# Side chains at the interface of a minibinder and an SIS domain protein

The target is an SIS domain protein from Actinomyces: MGVHDLDLQASSRSLDAAVFEKVADLLADENRRLHLAAVASGRPVMRYFATLLGYLRGNVVLLDGPDVWAHAAAGIDSDSVVMVSVFDRSPAPVAALIETASEAGASTVMVTNRPGGPLTAEVDHLLAITSQSSPMFRSRVPLMAVLEALLDAICVRVEGADERAGRIEEFFERAGSYVTS

The starting minibinder is: SSPDEEFLVRVFKDALRLLHPLYQDSPRVSPDAKARLRELFATSFDRIETVADVRDFKRRVREILIEDAR

Modelled complex:
Amino acid sequence: MGVHDLDLQASSRSLDAAVFEKVADLLADENRRLHLAAVASGRPVMRYFATLLGYLRGNVVLLDGPDVWAHAAAGIDSDSVVMVSVFDRSPAPVAALIETASEAGASTVMVTNRPGGPLTAEVDHLLAITSQSSPMFRSRVPLMAVLEALLDAICVRVEGADERAGRIEEFFERAGSYVTS
Amino acid sequence: SSPDEEFLVRVFKDALRLLHPLYQDSPRVSPDAKARLRELFATSFDRIETVADVRDFKRRVREILIEDAR
């Protein structure tokens, strides 16, 4: 029996539906200012998520880089939702961001492959992904899958979001931008 | 390209695999919509091979959920 069998079972059944629904509600509430942050290997995935989420709703800010975090933190308030993704290690800037957001009354969300990590008890909502399978490459696929699931759930919640997403797709097909070399 | 498409389809199918149990466990989704989703996954999920197939499948899921919210 390999560790990967246990990881797959835990991943497929470990997401709390009530927490997932609450996070989807928070991310779909266009009255809330959404700050998205990621560190290290999570940056490309969070940038992807921010880009697609921005087509579904407005008021989304990607916190890309430590200098941006400091300036953005000054603008966090009780209307804000701060979402961080933490994959491998939890750098000190993540702790500072969560503390600042919590003190400001913002809602805090963490998506992580380390559910027992040091900061998981400090956020309002935790989306935990079990990804300790032997094949190291697959550790990021569960995060991408959860973010895609959130995009789909948000699309259902935001009036007109499905239509906006469809118009973006129609534009790509008509413009031929998929076949640019 | 074919390799890029295969990768994207895999990610999207994994997202759907995670999402389906969440809908089945959700108090916001009616028993009828849950049954319709189980039928859709049972009959069509394994046939997804392209990004276009993913788009169509996701559209069907959205239709079930939007109709359920009425």

All structures and outcomes here are computed predictions, and none has been measured in an experiment.

## The contact faces of helices 1 and 3

Does the binder mutant D4E with L22I favour predicted binding or disfavour it?

Result: It favours it greatly, and this mutant becomes the parent sequence, on which further replacements are made. In helix 1, binder Leu22 lies against target Leu15, Ala17 and Phe20, while Ile22 keeps only Ala17 and Phe20. Binder position 4 has no stable contact as either Asp or Glu. Isoleucine's shape may suit this nonpolar patch, but the contacts do not explain so large a gain, and neither replacement can be credited alone.

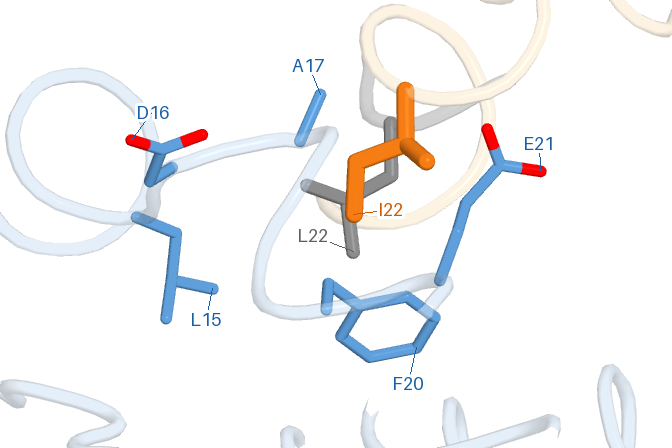
L22I is shown near target Leu15, Ala17 and Phe20, with the old side chain gray, the new one orange and the target's residues blue. Dashes in these pictures mark polar contacts in a single prediction; only those that persist from model to model count as bonds in the text.

Relative to the parent sequence, would K58R with L65F be expected to raise or lower binding?

Result: Lower it, most likely, and by a lot. In helix 3, binder Arg58 retains the lysine's salt bridges to target Glu148 and Asp152, and Phe65 meets target Val156 as the leucine does. Yet the binder shifts on the target, which suggests that one or both larger side chains fit poorly. The parent sequence stays.

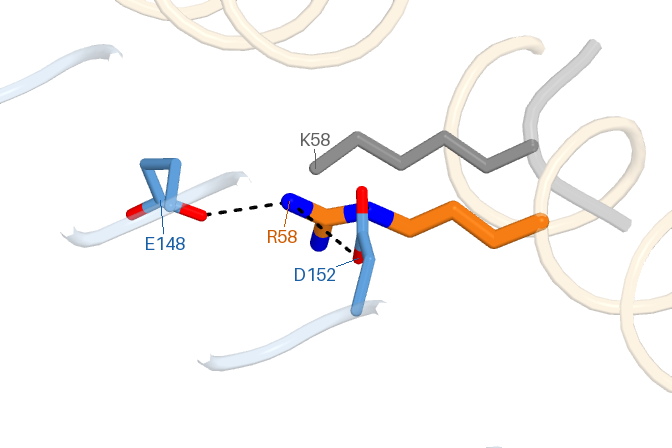
K58R is shown beside target Glu148 and Asp152.

Is the V11A mutant predicted to bind the target more strongly?

Result: No, it is predicted to bind far more weakly. Binder Val11 rests against target Met144, whereas Ala11 holds no lasting contact. A new contact between binder Leu18 and target Ser11 does not compensate. This lone replacement suggests that position 11 needs enough nonpolar bulk to reach the methionine, and Val11 is kept.

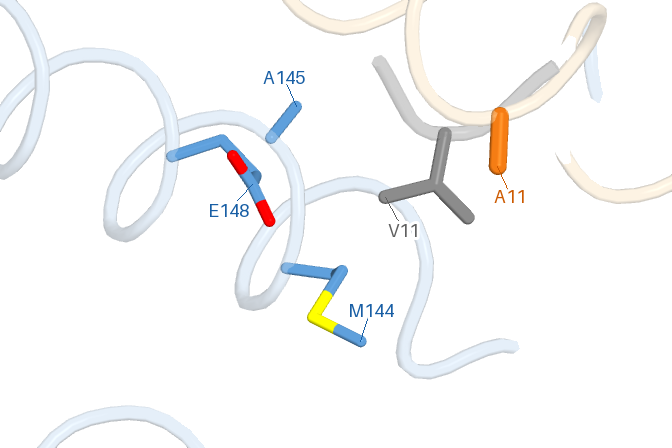
V11A is shown with target Met144, Ala145 and Glu148.

## The loop and the helices around it

Should we expect R28E with R62H to leave binding intact, or change it?

Result: Change it, much for the worse in the prediction. In the parent sequence, Arg28 of the binder's loop forms salt bridges with target Glu21 and Asp25, despite the nearby positive charge of target Arg157, and binder Arg62 touches target Cys155. The mutant cannot be placed reliably and is dropped. Glu28 would plausibly repel the acidic pair, although the replacements are not separated here.

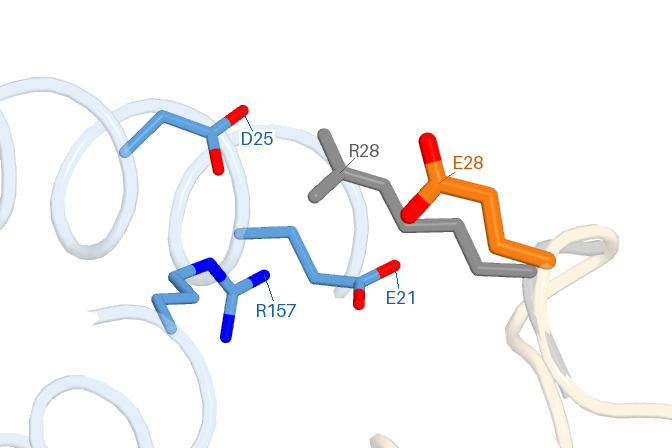
R28E is overlaid on the parent's pose, near target Glu21, Asp25 and Arg157.

How should we rate R17L with R62E for predicted binding: helps, hurts, or neutral?

Result: It hurts, and both arginines stay. Binder Leu17 reaches target Leu8, where Arg17 has no regular partner, and binder Leu18 joins it. Binder Glu62 trades the arginine's contact with target Cys155 for Val156 and sits close to target Asp162. Repulsion between those negative charges may outweigh the added nonpolar contact.

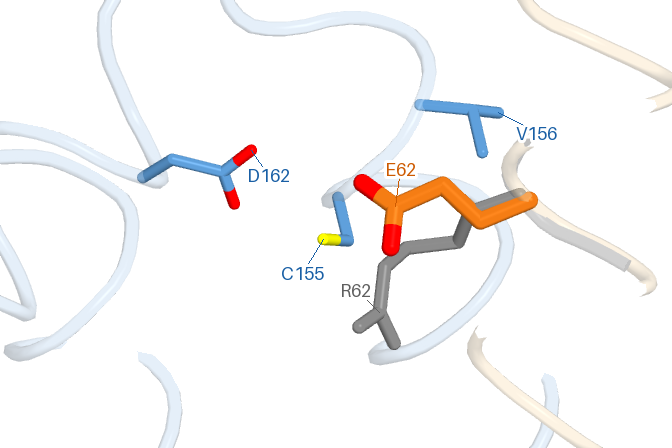
R62E is shown with target Cys155, Val156 and Asp162.

Does S26N with R28E favour modelled binding or disfavour it?

Result: It strongly disfavours it, so neither is kept. Binder Ser26 hydrogen-bonds to target Glu21 in the parent sequence, and Arg28 pairs with target Glu21 and Asp25. With both replaced, no dependable arrangement of the complex emerges. Glu28 has now appeared in a large loss with different companions, which strengthens the suspicion that an acid is unwelcome here.

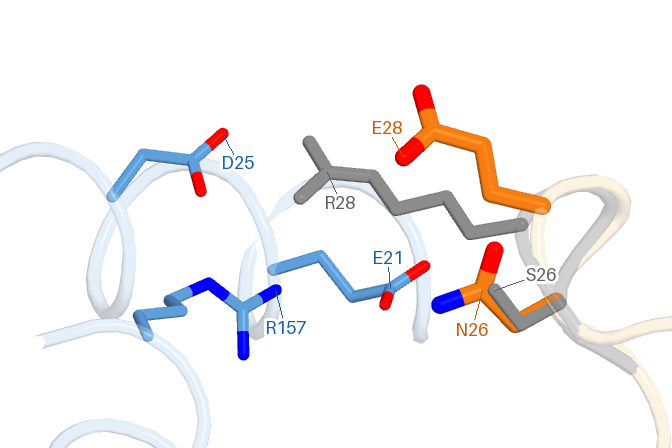
R28E and S26N are superimposed on the parent's pose, beside target Glu21, Asp25 and Arg157.

Would L65I be expected to raise or lower binding relative to the parent sequence?

Result: Raise it, most likely, and Ile65 is carried forward. Binder residue 65 contacts target Val156 before and after. What changes is its surroundings: binder Ile66 now also meets Val156, and binder Arg62 gains a salt bridge to target Asp162. Isoleucine has leucine's size but branches nearer the backbone, which may let helix 3 settle more snugly.

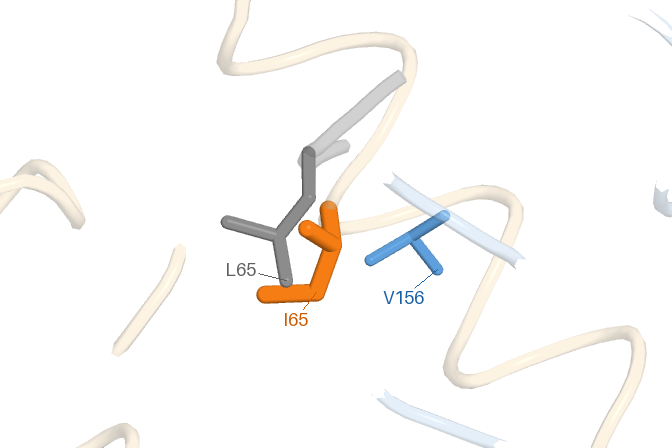
L65I is shown against target Val156.

## The middle of helix 1 and the charged flanks

Is the L19I mutant predicted to bind more strongly?

Result: No, its predicted binding is much weaker, and Leu19 stays. Binder Leu19 leans on target Phe20, whereas Ile19 faces target Ala145, Val146 and Ala149 in a shifted complex. Binder Val11 and Phe12 move to target Val141, and Ile22 reaches target Leu15, but Phe7 and Val11 lose target Met144 and Phe12 loses target Glu148. The swap that helps at position 65 seems here to pull helix 1 out of register.

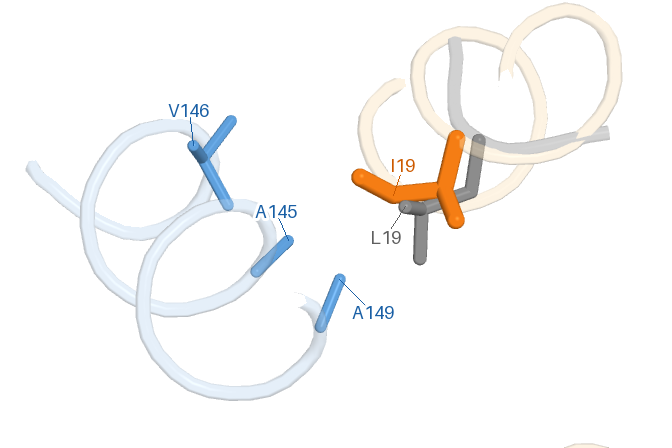
L19I is shown with target Ala145, Val146 and Ala149, the old binder laid onto the new pose.

Should we expect V11A with R55M to preserve binding, or change it?

Result: Change it, with a large predicted loss, so the pair is set aside. In the parent sequence, binder Val11 touches target Met144, while Arg55 lies against target Glu169 and bridges to Glu173. Methionine cannot form that salt bridge, though the mutant's placement is too uncertain to inspect. Since V11A is already very costly alone, we learn little about R55M.

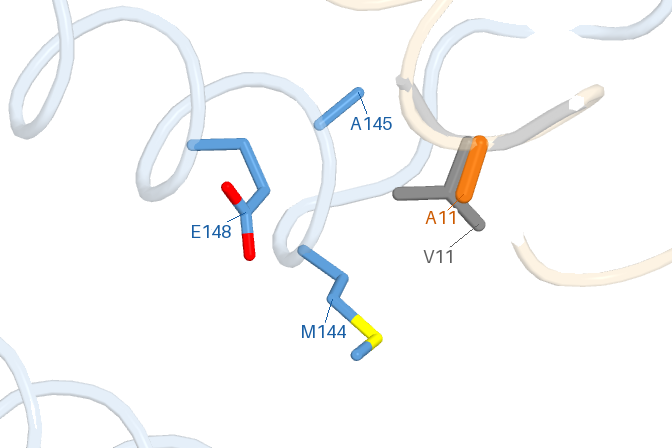
V11A is overlaid on the parent's pose, with target Met144, Ala145 and Glu148.

Is R28Y with R55S predicted to help, hurt, or be neutral?

Result: It hurts badly and is not kept. The salt bridges from binder Arg28 to target Asp25 and from binder Arg55 to target Glu173 each need a positive charge, which tyrosine and serine lack. Losing that attraction is a reasonable explanation, but there is no trustworthy structure of the mutant complex to confirm it.

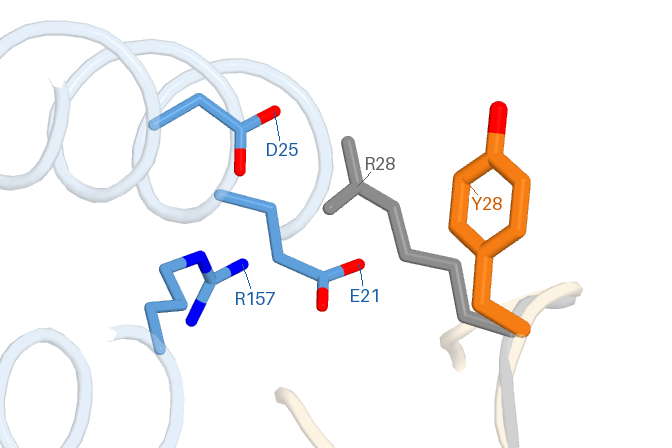
R28Y is laid onto the parent's pose, near target Glu21, Asp25 and Arg157.

Does L18D with I22R favour computed binding or disfavour it?

Result: It disfavours it heavily, leaving the parent sequence unchanged. Binder Leu18 nestles among target Leu15, Ala145 and Val146, and Ile22 covers target Ala17, Phe20 and Glu21. The mutant finds no convincing position. Burying a charge means stripping away its water, and this largely nonpolar surface probably offers little in return.

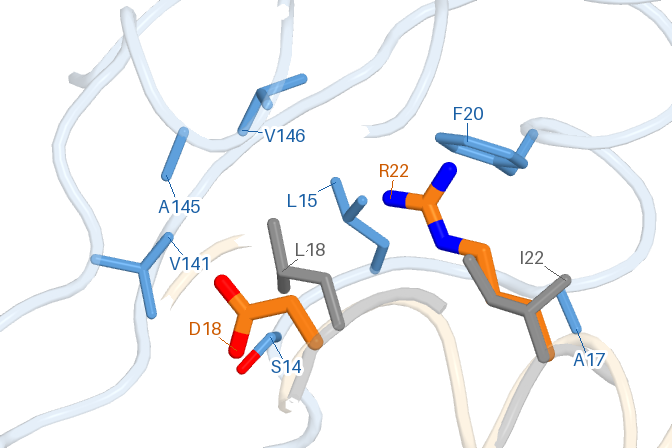
L18D and I22R are overlaid on the parent's pose, among target Leu15, Ala17, Phe20, Ala145 and Val146.

Compared with the parent sequence, would R28K with K58Y be expected to raise or lower binding?

Result: Lower it sharply, most likely, and both are discarded. Binder Arg28 pairs with target Asp25, and Lys58 with target Glu148 and Asp152, but the mutant's contacts cannot be assigned with confidence. Lys28 keeps the charge with a shorter reach, while Tyr58 removes it. The latter looks the harsher change, though either could contribute.

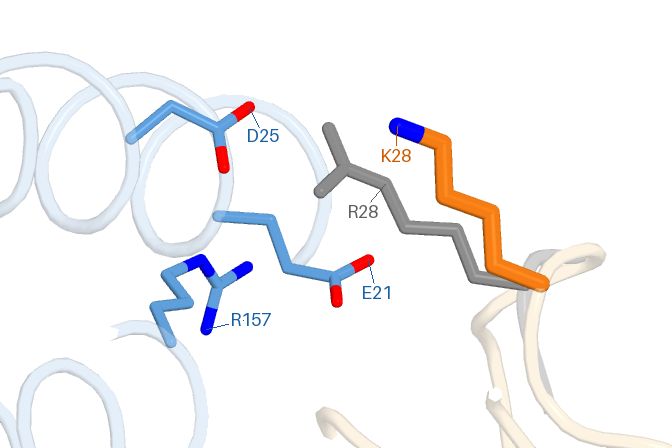
R28K is superimposed on the parent's pose, with target Glu21, Asp25 and Arg157.

## Around target Glu148 and Asp152

Is the mutant carrying F12G and R62H predicted to bind more strongly?

Result: Yes, its predicted binding is stronger, and it becomes the parent sequence. Binder Gly12 only grazes target Glu148, against which Phe12 rests. Binder His62 keeps the arginine's contacts with target Cys155 and Val156, and exchanges the Asp162 salt bridge for a hydrogen bond to target Asp152. Binder Arg10, Leu18 and Lys58 gain close contact with target His4, Leu8 and Glu148, respectively.

Removing the ring may make room, or the hydrogen bond may help, and this pair cannot tell us which. His62 is at least tolerated here, pointing to R28E as the likelier cause of their earlier joint loss.

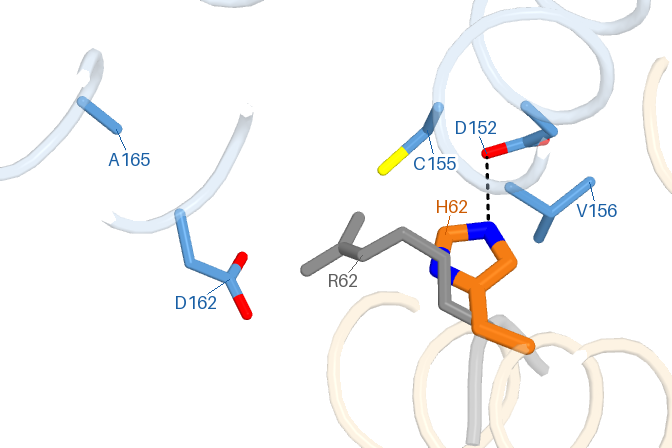
R62H is shown with target Asp152, Cys155, Val156 and Asp162.

Should we expect F7I with A15G to leave binding as it is, or change it?

Result: Change it, for the worse as modelled, so neither is adopted. Binder Phe7 reaches target Met144, but Ile7 has no stable partner. Binder Ala15 fits against target Ala145, Glu148 and Ala149, which Gly15 scarcely brushes, and binder Lys58 loses its close packing with Glu148. Both smaller residues probably leave gaps, and glycine may also loosen the helix.

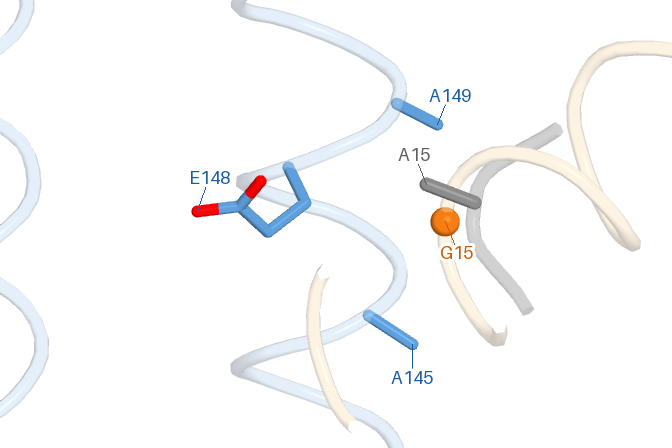
A15G is shown facing target Ala145, Glu148 and Ala149.

How does A15M with S26Y rate in the prediction: helpful, harmful, or neutral?

Result: Very harmful, and the parent sequence stands. Binder Met15 keeps the alanine's contacts with target Ala145 and Glu148 but trades Ala149 for Met144. Binder Tyr26 hydrogen-bonds to target Glu21 as serine does, and also presses against it and Phe20. The binder shifts: its Leu18 gains target Val141 and Pro142 and its Leu19 gains target Ala149, while its Phe7, Arg10 and Leu18 lose target Met144, His4 and Leu15, respectively. Extra bulk at either site may lever helix 1 from its seat.

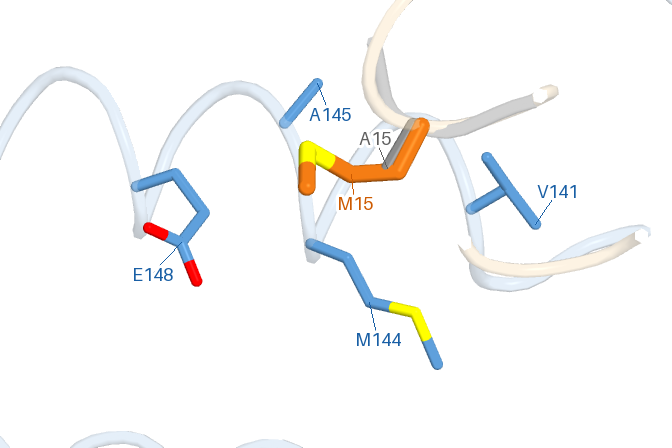
A15M is shown with target Val141, Met144, Ala145 and Glu148, the old binder laid onto the new pose.

## The end of helix 1 and the acidic patches

Does Y23E favour predicted binding or disfavour it?

Result: It disfavours it, and Tyr23 stays. Binder Tyr23 only skims target Asp152, Ala153 and Val156, and Glu23 makes no persistent contact. Although binder Ile22 gains target Glu21, Arg28 loses its packing there, Leu18 leaves target Leu15, and His62 loses its hydrogen bond to target Asp152. The tyrosine may therefore matter by supporting its neighbours.

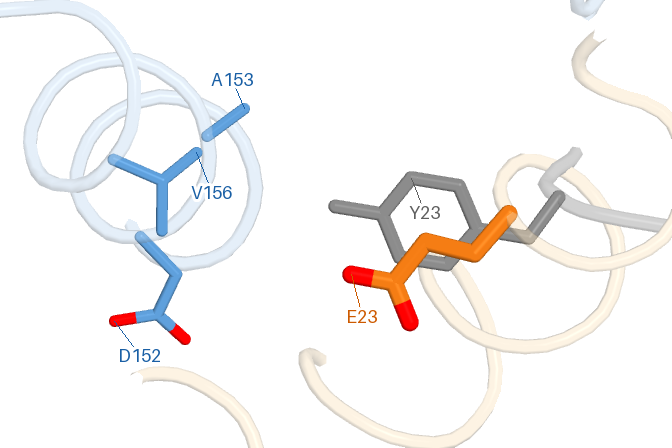
Y23E is shown near target Asp152, Ala153 and Val156.

Would G12K with Y23V be expected to raise or lower binding relative to the parent sequence?

Result: Lower it, most likely, so both are left behind. Binder Lys12 turns glycine's faint contact with target Glu148 into a salt bridge, while Val23 lacks even the tyrosine's light touch on the target. Binder Arg55 gains a salt bridge to target Glu173 and His62 a hydrogen bond to target Asp162, but Lys58 no longer packs against Glu148. The lysines may compete for space, or the missing tyrosine may again be the cost.

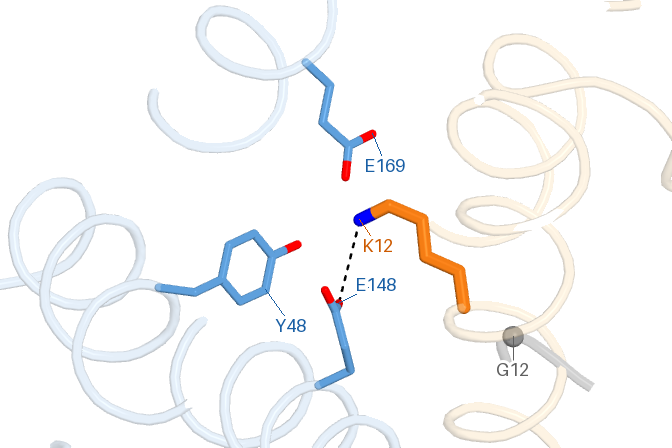
G12K is shown with target Tyr48, Glu148 and Glu169.

Is the mutant with S26K and K58Y predicted to bind more strongly?

Result: No, it is predicted to bind far more weakly and is not kept. In the parent sequence, binder Ser26 hydrogen-bonds to target Glu21, and Lys58 bridges target Glu148 and Asp152. The mutant has no reliable placement. As in the other K58Y mutant, the lost positive charge is a plausible cause, though it is not isolated.

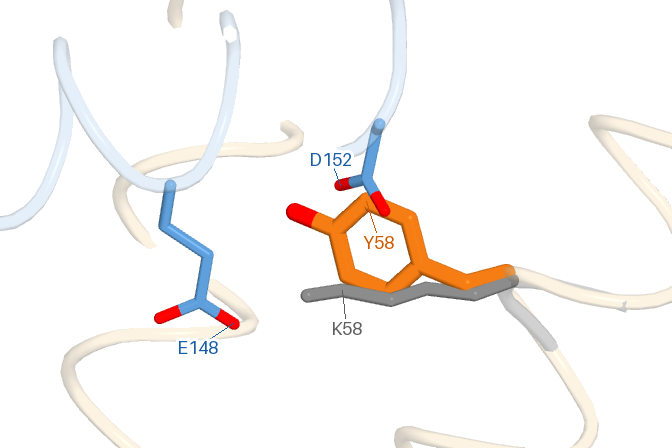
K58Y is overlaid on the parent's pose, beside target Glu148 and Asp152.

## The whole interface

The best design carries D4E, F12G, L22I, R62H and L65I, and ranks far above the start, with a confidently predicted interface.

Its sequence is: SSPEEEFLVRVGKDALRLLHPIYQDSPRVSPDAKARLRELFATSFDRIETVADVRDFKRRVHEIIIEDAR

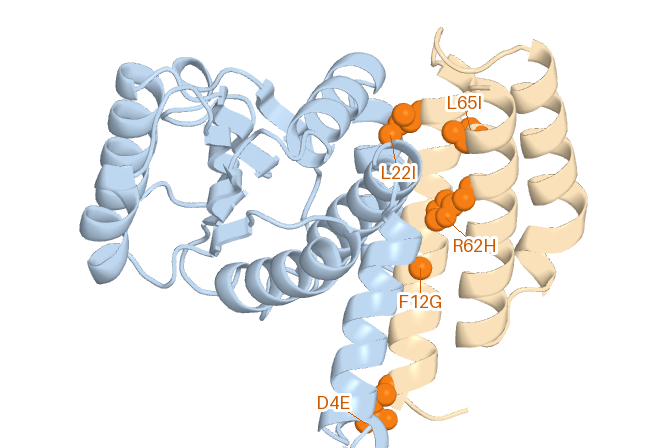
The final complex is shown with the target pale blue, the binder pale orange and the side chains that differ from the start as orange spheres.

What does this target want from a binder? The predictions favour a closely fitted nonpolar face on helix 1: Phe7 and Val11 at target Met144, a small Ala15 against target Ala145 and Ala149, Leu18 among target Leu8, Leu15 and Val146, and Leu19 and Ile22 at target Phe20. On helix 3, Ile65 and Ile66 cover target Val156. Shape matters, since leucine is preferred at binder position 19 and isoleucine at 65.

Around that face, the predictions favour partners for the target's acids: binder Ser26 for Glu21, Arg28 for Asp25, Lys58 for Glu148 and Asp152, and His62 for Asp152, although the evidence for these comes from paired replacements. Single replacements argue against alanine at binder position 11, isoleucine at 19 and glutamate in place of Tyr23. Pairs suggest also avoiding acids at 28 and 62, charges at 18 and 22, a change of size at 15, and bulkier side chains at 26, 58 and 65.